# Reading a designed interface on an ACT domain

## The site and the starting design

One phenylalanine stands out at this site: it is the only aromatic residue in the patch the binder covers. The target is an ACT domain-containing protein from a bacterium, and the sequence shown may be one domain of it.

Target sequence: MSERLELPLHDQRALAKVLTALTRTGCTATSVRANFGDSYSAVITIEGAPLNLRRLTAMISRLISTHQEEYR

The binder is an 84-residue miniprotein.

Starting design: SPEYERIFEEAFGKDGDGNFTPEELAVLREIFFELLDIKVEAAKAGVKELLIIQPASQRTPKADEKLIEFASKLGIKLRVENAN

Modelled complex:
């Protein structure tokens, strides 16, 4: 199953953490396009089993919501 | 990481070969190590195409060319654009 994710990121370190979440959930990414300008974002094409993709998106949602608290 | 420090020295030279202030080098090292972390995790995740778009550095403008060259050696397409 393939999905395209458009993610807000708090900083450059968040991208590496999102990619780690991919490997932890048994998902893969075929392409990553990141913008590290005034705001940080990424568009990622991911692949995985449906259950693994649900686990991945839950992990990413937590990562996005906590990054600013940890890096300020 | 001793490996990251060695890679940084290969790319920028010891102490930036006099091209950068200590403050500039600290910023460059931070950016450089973050790019390495991204590449390591991208490879584990199977990424085939990795594009990073970033604004021209206002604090280390002369470093952009070296960062693009370094990223290319890692298989990262780094594009530097003006803010706005």

The phenylalanine is F36, in a loop at the end of a target strand running from T28 to N35. Beside it lies a target helix carrying Q12, R13, L15, A16, L19 and L22. In the starting model, binder helix 2 lies over that helix: E34 forms a salt bridge with R13, and I38 rests on L15 and F36. Binder strand 1 pairs with the target strand, backbone to backbone, from A29 to F36.

Everything here, structures and binding outcomes alike, comes from computation; nothing has been measured. Each step tests mutations in the binder against the baseline, the best design so far.

## Helix 2, strand 1 and the outlying surface

Step 1. What happens with E34I + L50Y, when E34 pairs its charge with the target's R13 and L50 sits against the target's V32?

Prediction: the variant far underperforms the baseline in silico, so the baseline stays. I34 still touches R13, and Q12 too, but without a charge to offer; Y50 keeps V32. Binder residues 48 and 49 also lose their backbone hydrogen bonds with T30. That loosened strand pairing may explain the drop, though neither mutation is tested alone.

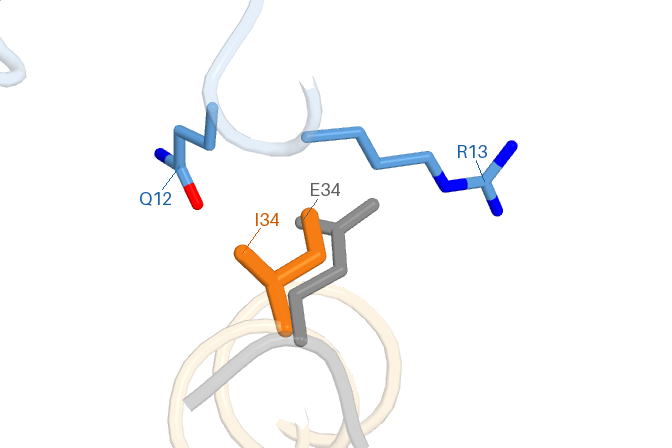
Close-up of E34I near target Q12 and R13, with the old side chain gray, the new one orange and the target's residues blue. Dashes in these pictures mark polar contacts in a single prediction; the discussion ignores those that don't recur across predictions.

Step 2. Does S57K matter, given that S57 sits in a loop with no steady contact to the target?

Prediction: it performs on par with the baseline in silico and is not carried forward. K57 finds no steady contact either. The E34 salt bridge with R13 is absent from this model, yet the outcome hardly moves.

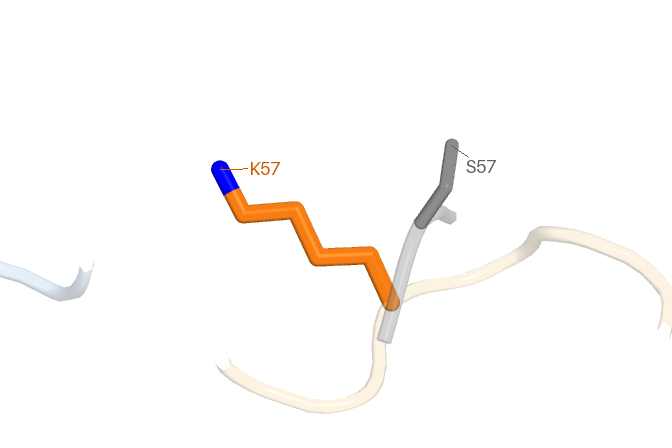
Close-up of S57K, with no target residue close enough to be drawn.

Step 3. How does the interface take E41H + E49M + R79H? E41 lies against the target's A16 and L19 and hydrogen-bonds to T20; E49 pairs its backbone with T30 and V32 and touches S31; R79 sits near R33, like charge facing like.

Prediction: this trio far underperforms in silico, and the baseline is unchanged. The model gives no trustworthy placement for the variant, so there are no new contacts to read and no way to say which mutation is responsible.

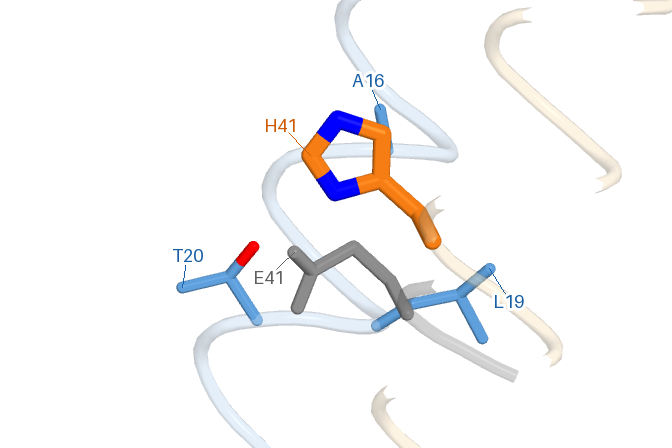
Close-up of E41H near target A16, L19 and T20.

Step 4. What does P2A do, in helix 1, where P2 has no steady contact with the target?

Prediction: level with the baseline in silico, which is kept. A2 makes no steady contact either, as expected for a position away from the interface.

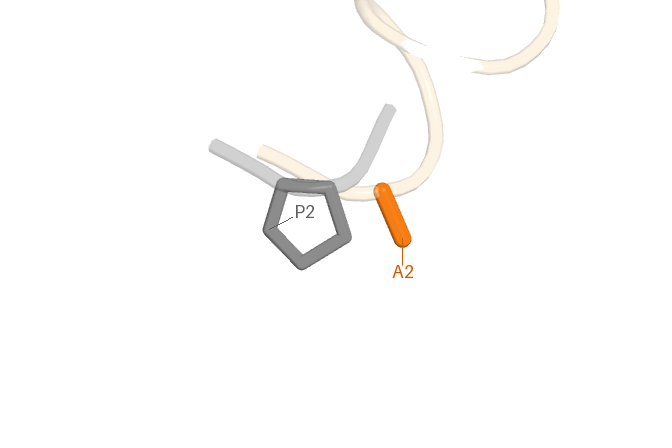
Close-up of P2A, with no target residue close enough to be drawn.

## The two ends, R13 and N35

Step 5. What follows from E34R + I53K? E34 holds its salt bridge with the target's R13, while I53, on strand 1, lies against N35 and pairs its backbone with A34 and F36.

Prediction: the pair outperforms the baseline in silico by a wide margin and becomes the new baseline. R34 now rests on Q12. K53 keeps the backbone pairing and the N35 contact, although its charge sits near that of R33. A polar side chain may suit polar N35 better than isoleucine does, but the two mutations arrive together and the credit cannot be divided.

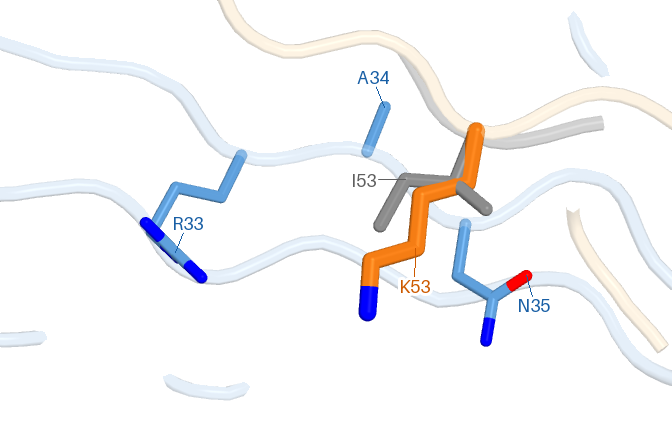
Close-up of I53K near target R33, A34 and N35.

Step 6. Does E9V change anything, when E9 in helix 1 has no steady contact with the target?

Prediction: no real difference from the baseline in silico, so it is left out. V9 makes no steady contact either.

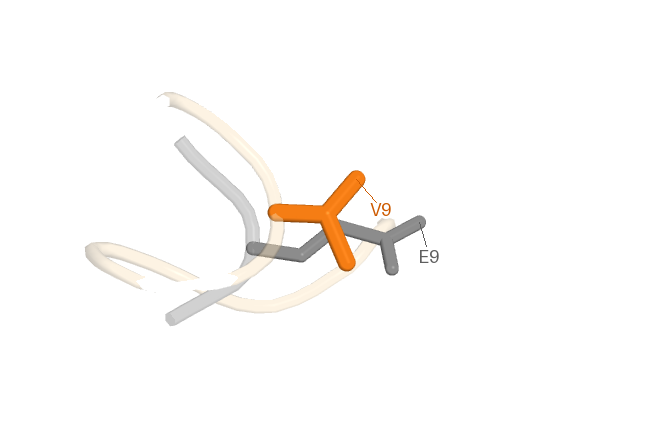
Close-up of E9V, with no target residue close enough to be drawn.

Step 7. What about E49N + K53E? E49 pairs its backbone with the target's T30 and V32; K53 pairs with A34 and F36, touches N35 and sits near R33.

Prediction: the variant far underperforms in silico, and the baseline holds. Yet both backbone pairings survive, N49 adds a contact with S31, and E53 gains a hydrogen bond to N35. Only I38's contact with A16 goes missing. These contacts do not explain so large a drop.

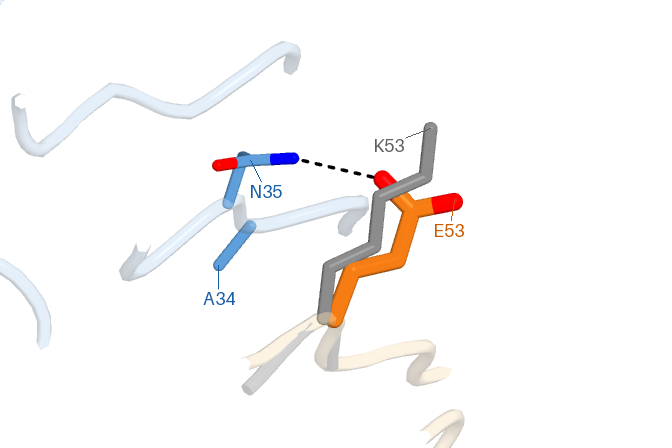
Close-up of K53E near target A34 and N35.

## The T30 edge and the loop at G37

Step 8. What does E49Q do on its own, with E49 pairing its backbone to the target's T30 and V32?

Prediction: it matches the baseline in silico and is not adopted. Q49 keeps both backbone pairings. Glutamine is close to glutamate in size and also polar, which may be why so little changes.

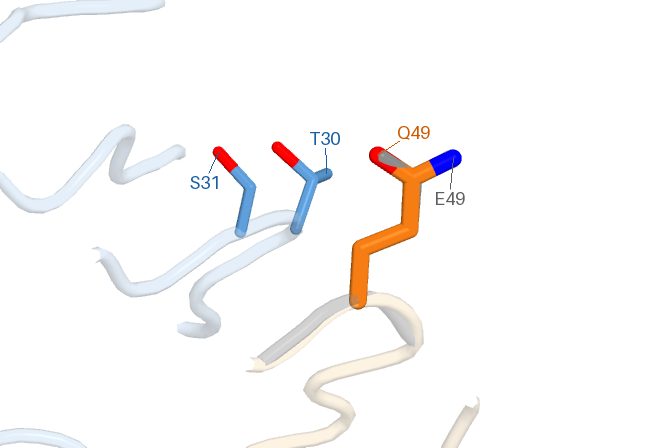
Close-up of E49Q near target T30 and S31.

Step 9. Is there room for A42V + A83Y? A42, on helix 2, makes only light contact with the target's L19, and A83 grazes N35, F36 and G37.

Prediction: the variant far underperforms in silico, leaving the baseline in place. Its placement on the target is not reliable, so no new contacts can be described. Added bulk where small alanines sit close to the target may be the trouble, but the two mutations are not separated.

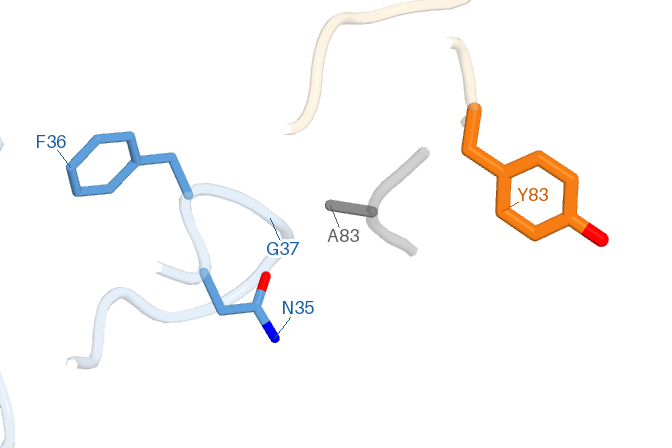
Close-up of A83Y, laid onto the earlier design's pose, near target N35, F36 and G37.

Step 10. How does strand 1 respond to E49L + I52L, with E49 pairing to the target's T30 and V32, and I52 resting on F36?

Prediction: far below the baseline in silico, so neither mutation is kept. L49 retains its pairing and touches S31. L52, however, has only slight contact with L15, A34 and F36, and I38 loses F36 as well. A weaker hold on the aromatic ring is a plausible reason, though the pair is tested only together.

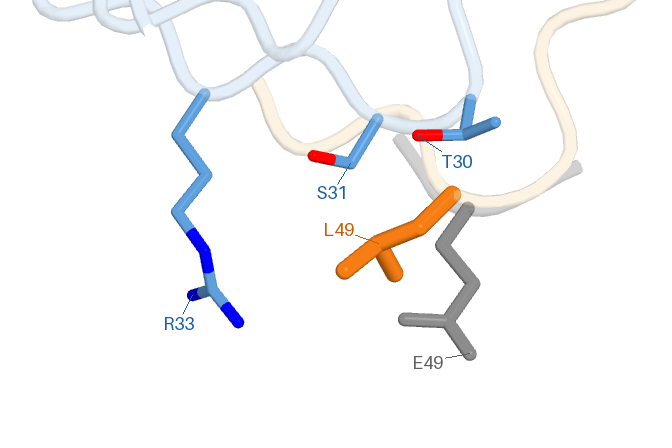
Close-up of E49L near target T30, S31 and R33.

## Helix 2 over L19 and F36, and the strand edge

Step 11. What if E41T removes the side chain that rests on the target's L19 and hydrogen-bonds to T20?

Prediction: the result is a match for the baseline in silico, which stays. T41 gives up the hydrogen bond but touches A16 and L19. L35 gains F36, while I38 loses A16. The hydrogen bond to T20 seems dispensable, perhaps because the greasy contact remains.

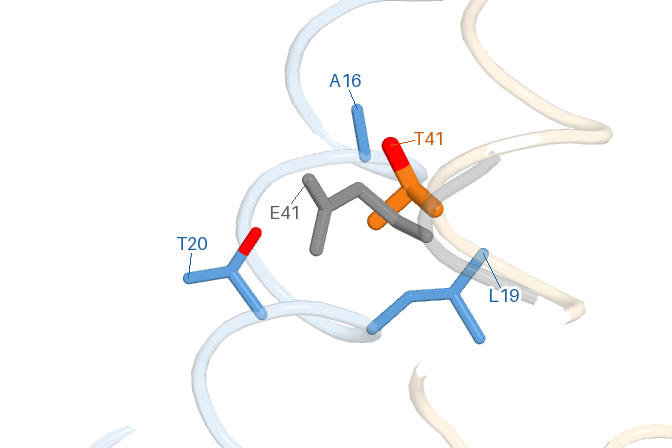
Close-up of E41T near target A16, L19 and T20.

Step 12. What does E49D do, shortening the side chain at a position that pairs with the target's T30 and V32?

Prediction: it outperforms the baseline in silico, plainly, and becomes the new baseline. D49 shows pairing with V32 only. On helix 2, L35 gains F36, I38 loses A16, and R34 now lies against R13, like charge beside like. The contacts do not account for the gain.

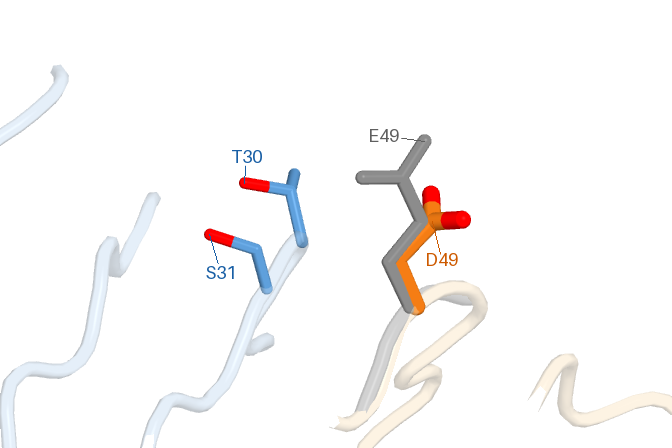
Close-up of E49D near target T30 and S31.

Step 13. Can L35K work, where L35 rests on the target's F36?

Prediction: it underperforms in silico, and the baseline is retained. K35 turns up beside Q12 instead, and I38 loses both L15 and F36. As the only mutation, it carries the blame: a charged side chain is probably a poor replacement for a greasy one beside an aromatic ring.

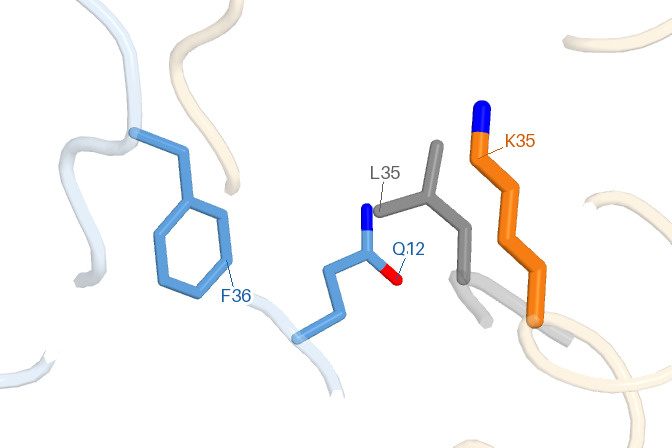
Close-up of L35K near target Q12 and F36.

Step 14. What comes of E9V + R34E + K39I? R34 touches the target's Q12 and R13 with its charge near that of R13; E9 and K39 have no steady contact.

Prediction: the trio outperforms the baseline in silico and takes over as the new baseline. E34 forms a salt bridge with R13 and a hydrogen bond to Q12, I31's backbone also hydrogen-bonds to Q12, and I38 regains A16. V9 and I39 touch nothing steadily. Swapping like charge for opposite charge at R13 is a likely contributor, but the three are not tested apart.

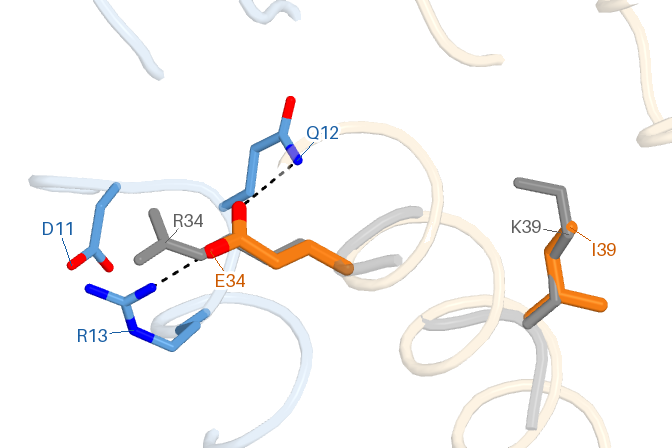
Close-up of R34E and K39I near target D11, Q12 and R13.

## The A29 turn and the length of strand 1

Step 15. How does V47W fit, with V47 pairing its backbone to the target's A29 and touching A29 and V32?

Prediction: the variant far underperforms in silico, and the baseline remains. W47 reaches A29, T30, S31 and V32, but its own pairing with A29 is lost, along with backbone hydrogen bonds from A45, K48 and D49. The large ring probably disturbs the strand pairing, costing more than its extra contacts return.

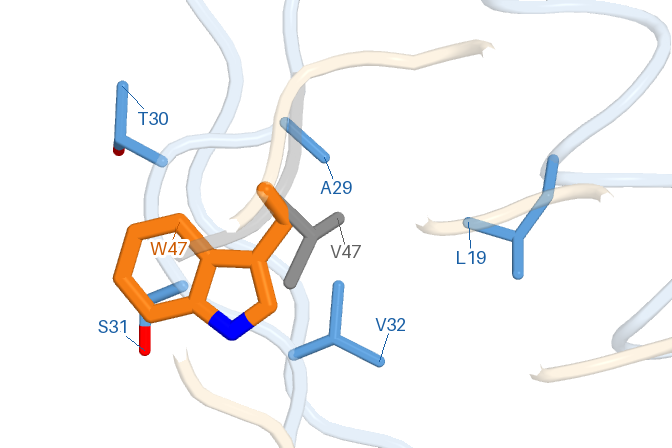
Close-up of V47W near target L19, A29, T30, S31 and V32.

Step 16. Is I38V too small for a position that touches the target's Q12, L15, A16 and F36?

Prediction: there is little to choose between it and the baseline in silico, and the baseline stays. V38 keeps only L15, while L35 picks up Q12 and E41 picks up A16. These neighbors may make up for the smaller side chain.

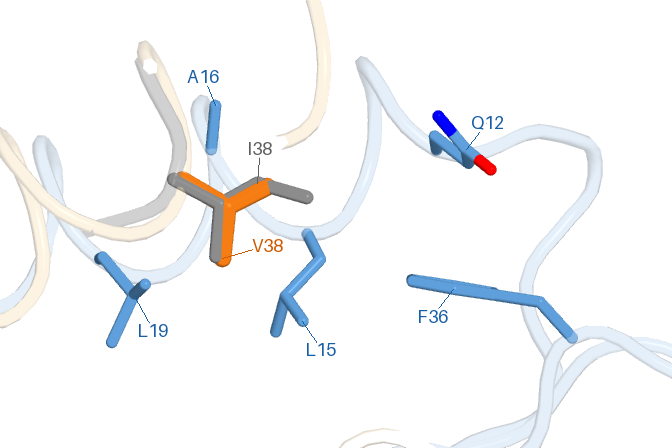
Close-up of I38V near target Q12, L15, A16, L19 and F36.

Step 17. What do L51I + K53Q + P55I change? L51 pairs with the target's V32 and A34 and lies on R33; K53 pairs with A34 and F36 and touches N35; P55 only grazes F36.

Prediction: taken together, they are on par with the baseline in silico and are not carried forward. Both strand residues keep their pairing and contacts, Q53 adds a hydrogen bond to N35, and I55 reaches G37. The preserved pairing fits the flat result.

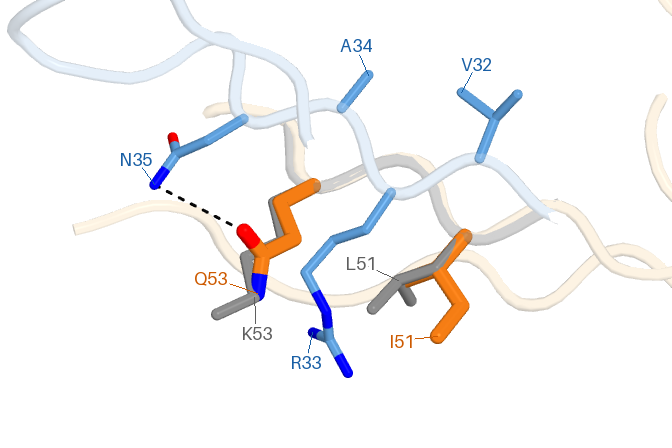
Close-up of K53Q and L51I near target V32, R33, A34 and N35.

Step 18. How do E34W + L51Y + K53L fare? E34 holds R13 by a salt bridge and Q12 by a hydrogen bond; L51 and K53 pair with the target strand and touch R33 and N35.

Prediction: the variant underperforms in silico, so the baseline stands. Y51 and L53 keep their contacts, and W34 still touches Q12 and R13, but uncharged tryptophan cannot form the salt bridge. Backbone hydrogen bonds from I31 to Q12 and from N84 to D38 also vanish. Those losses may explain the result, without singling out one mutation.

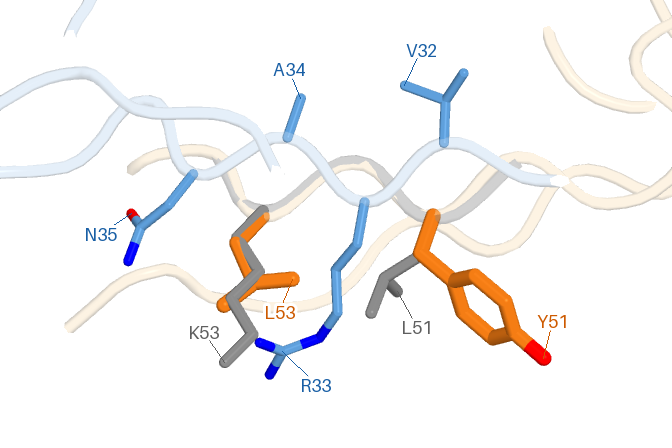
Close-up of K53L and L51Y near target V32, R33, A34 and N35.

Step 19. What becomes of L35M + K48I + L50A? L35 rests on the target's F36, K48 pairs its backbone with T30, and L50 sits on V32.

Prediction: it far underperforms in silico, and the baseline is unchanged. The model does not settle on a believable placement, so the contacts offer no explanation and the three effects stay tangled.

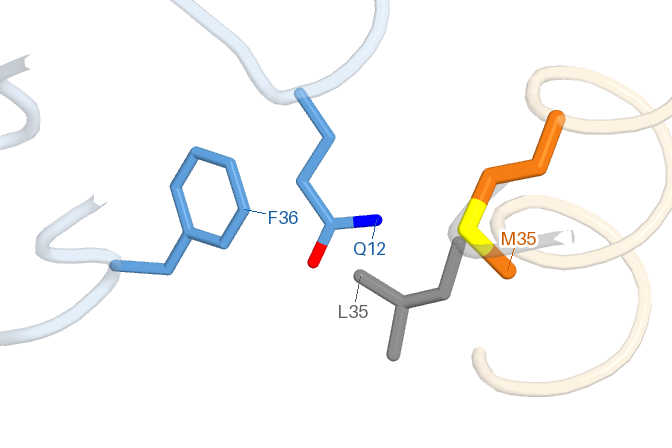
Close-up of L35M, laid onto the earlier design's pose, near target Q12 and F36.

## The finished interface

The overall best is the baseline set at step 14. It differs from the starting design by E9V, K39I, E49D and I53K, with position 34 back to glutamate, and it outperforms the start in silico by a wide margin.

Final design: SPEYERIFVEAFGKDGDGNFTPEELAVLREIFFELLDIIVEAAKAGVKDLLIKQPASQRTPKADEKLIEFASKLGIKLRVENAN

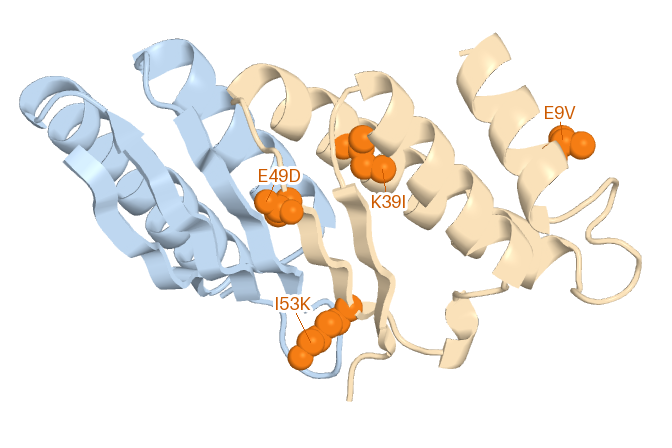
The whole final complex, target pale blue and binder pale orange, with the side chains that differ from the start as orange spheres.

## What this target wants from a binder

The predictions favor a greasy helix face over the target's L15, A16, L19 and F36. Leucine suits position 35, where lysine alone does worse. Position 38 accepts isoleucine or valine, and position 41 accepts glutamate or threonine.

Near R13, the best design has glutamate at 34, an opposite charge. This lesson keeps its doubt: arginine there also came with a large gain, alongside I53K, and every change at 34 was tested in company.

Along the strand, the predictions favor keeping the backbone pairing from A29 to F36. Valine at 47 serves this; tryptophan does not. At 49, aspartate does best and glutamine equals glutamate. Leucine at 50 and isoleucine at 52 are the safer choices, since their replacements appear only in losing combinations. Position 51 tolerates isoleucine. At 53, lysine or glutamine beside N35 looks preferable to leucine or glutamate, though none was isolated.

What to avoid, on these predictions, is a charge facing F36, a bulky ring at 47 and, more tentatively, added bulk at alanines 42 and 83. Positions 2, 9 and 57 lie away from the target, and single mutations there barely matter.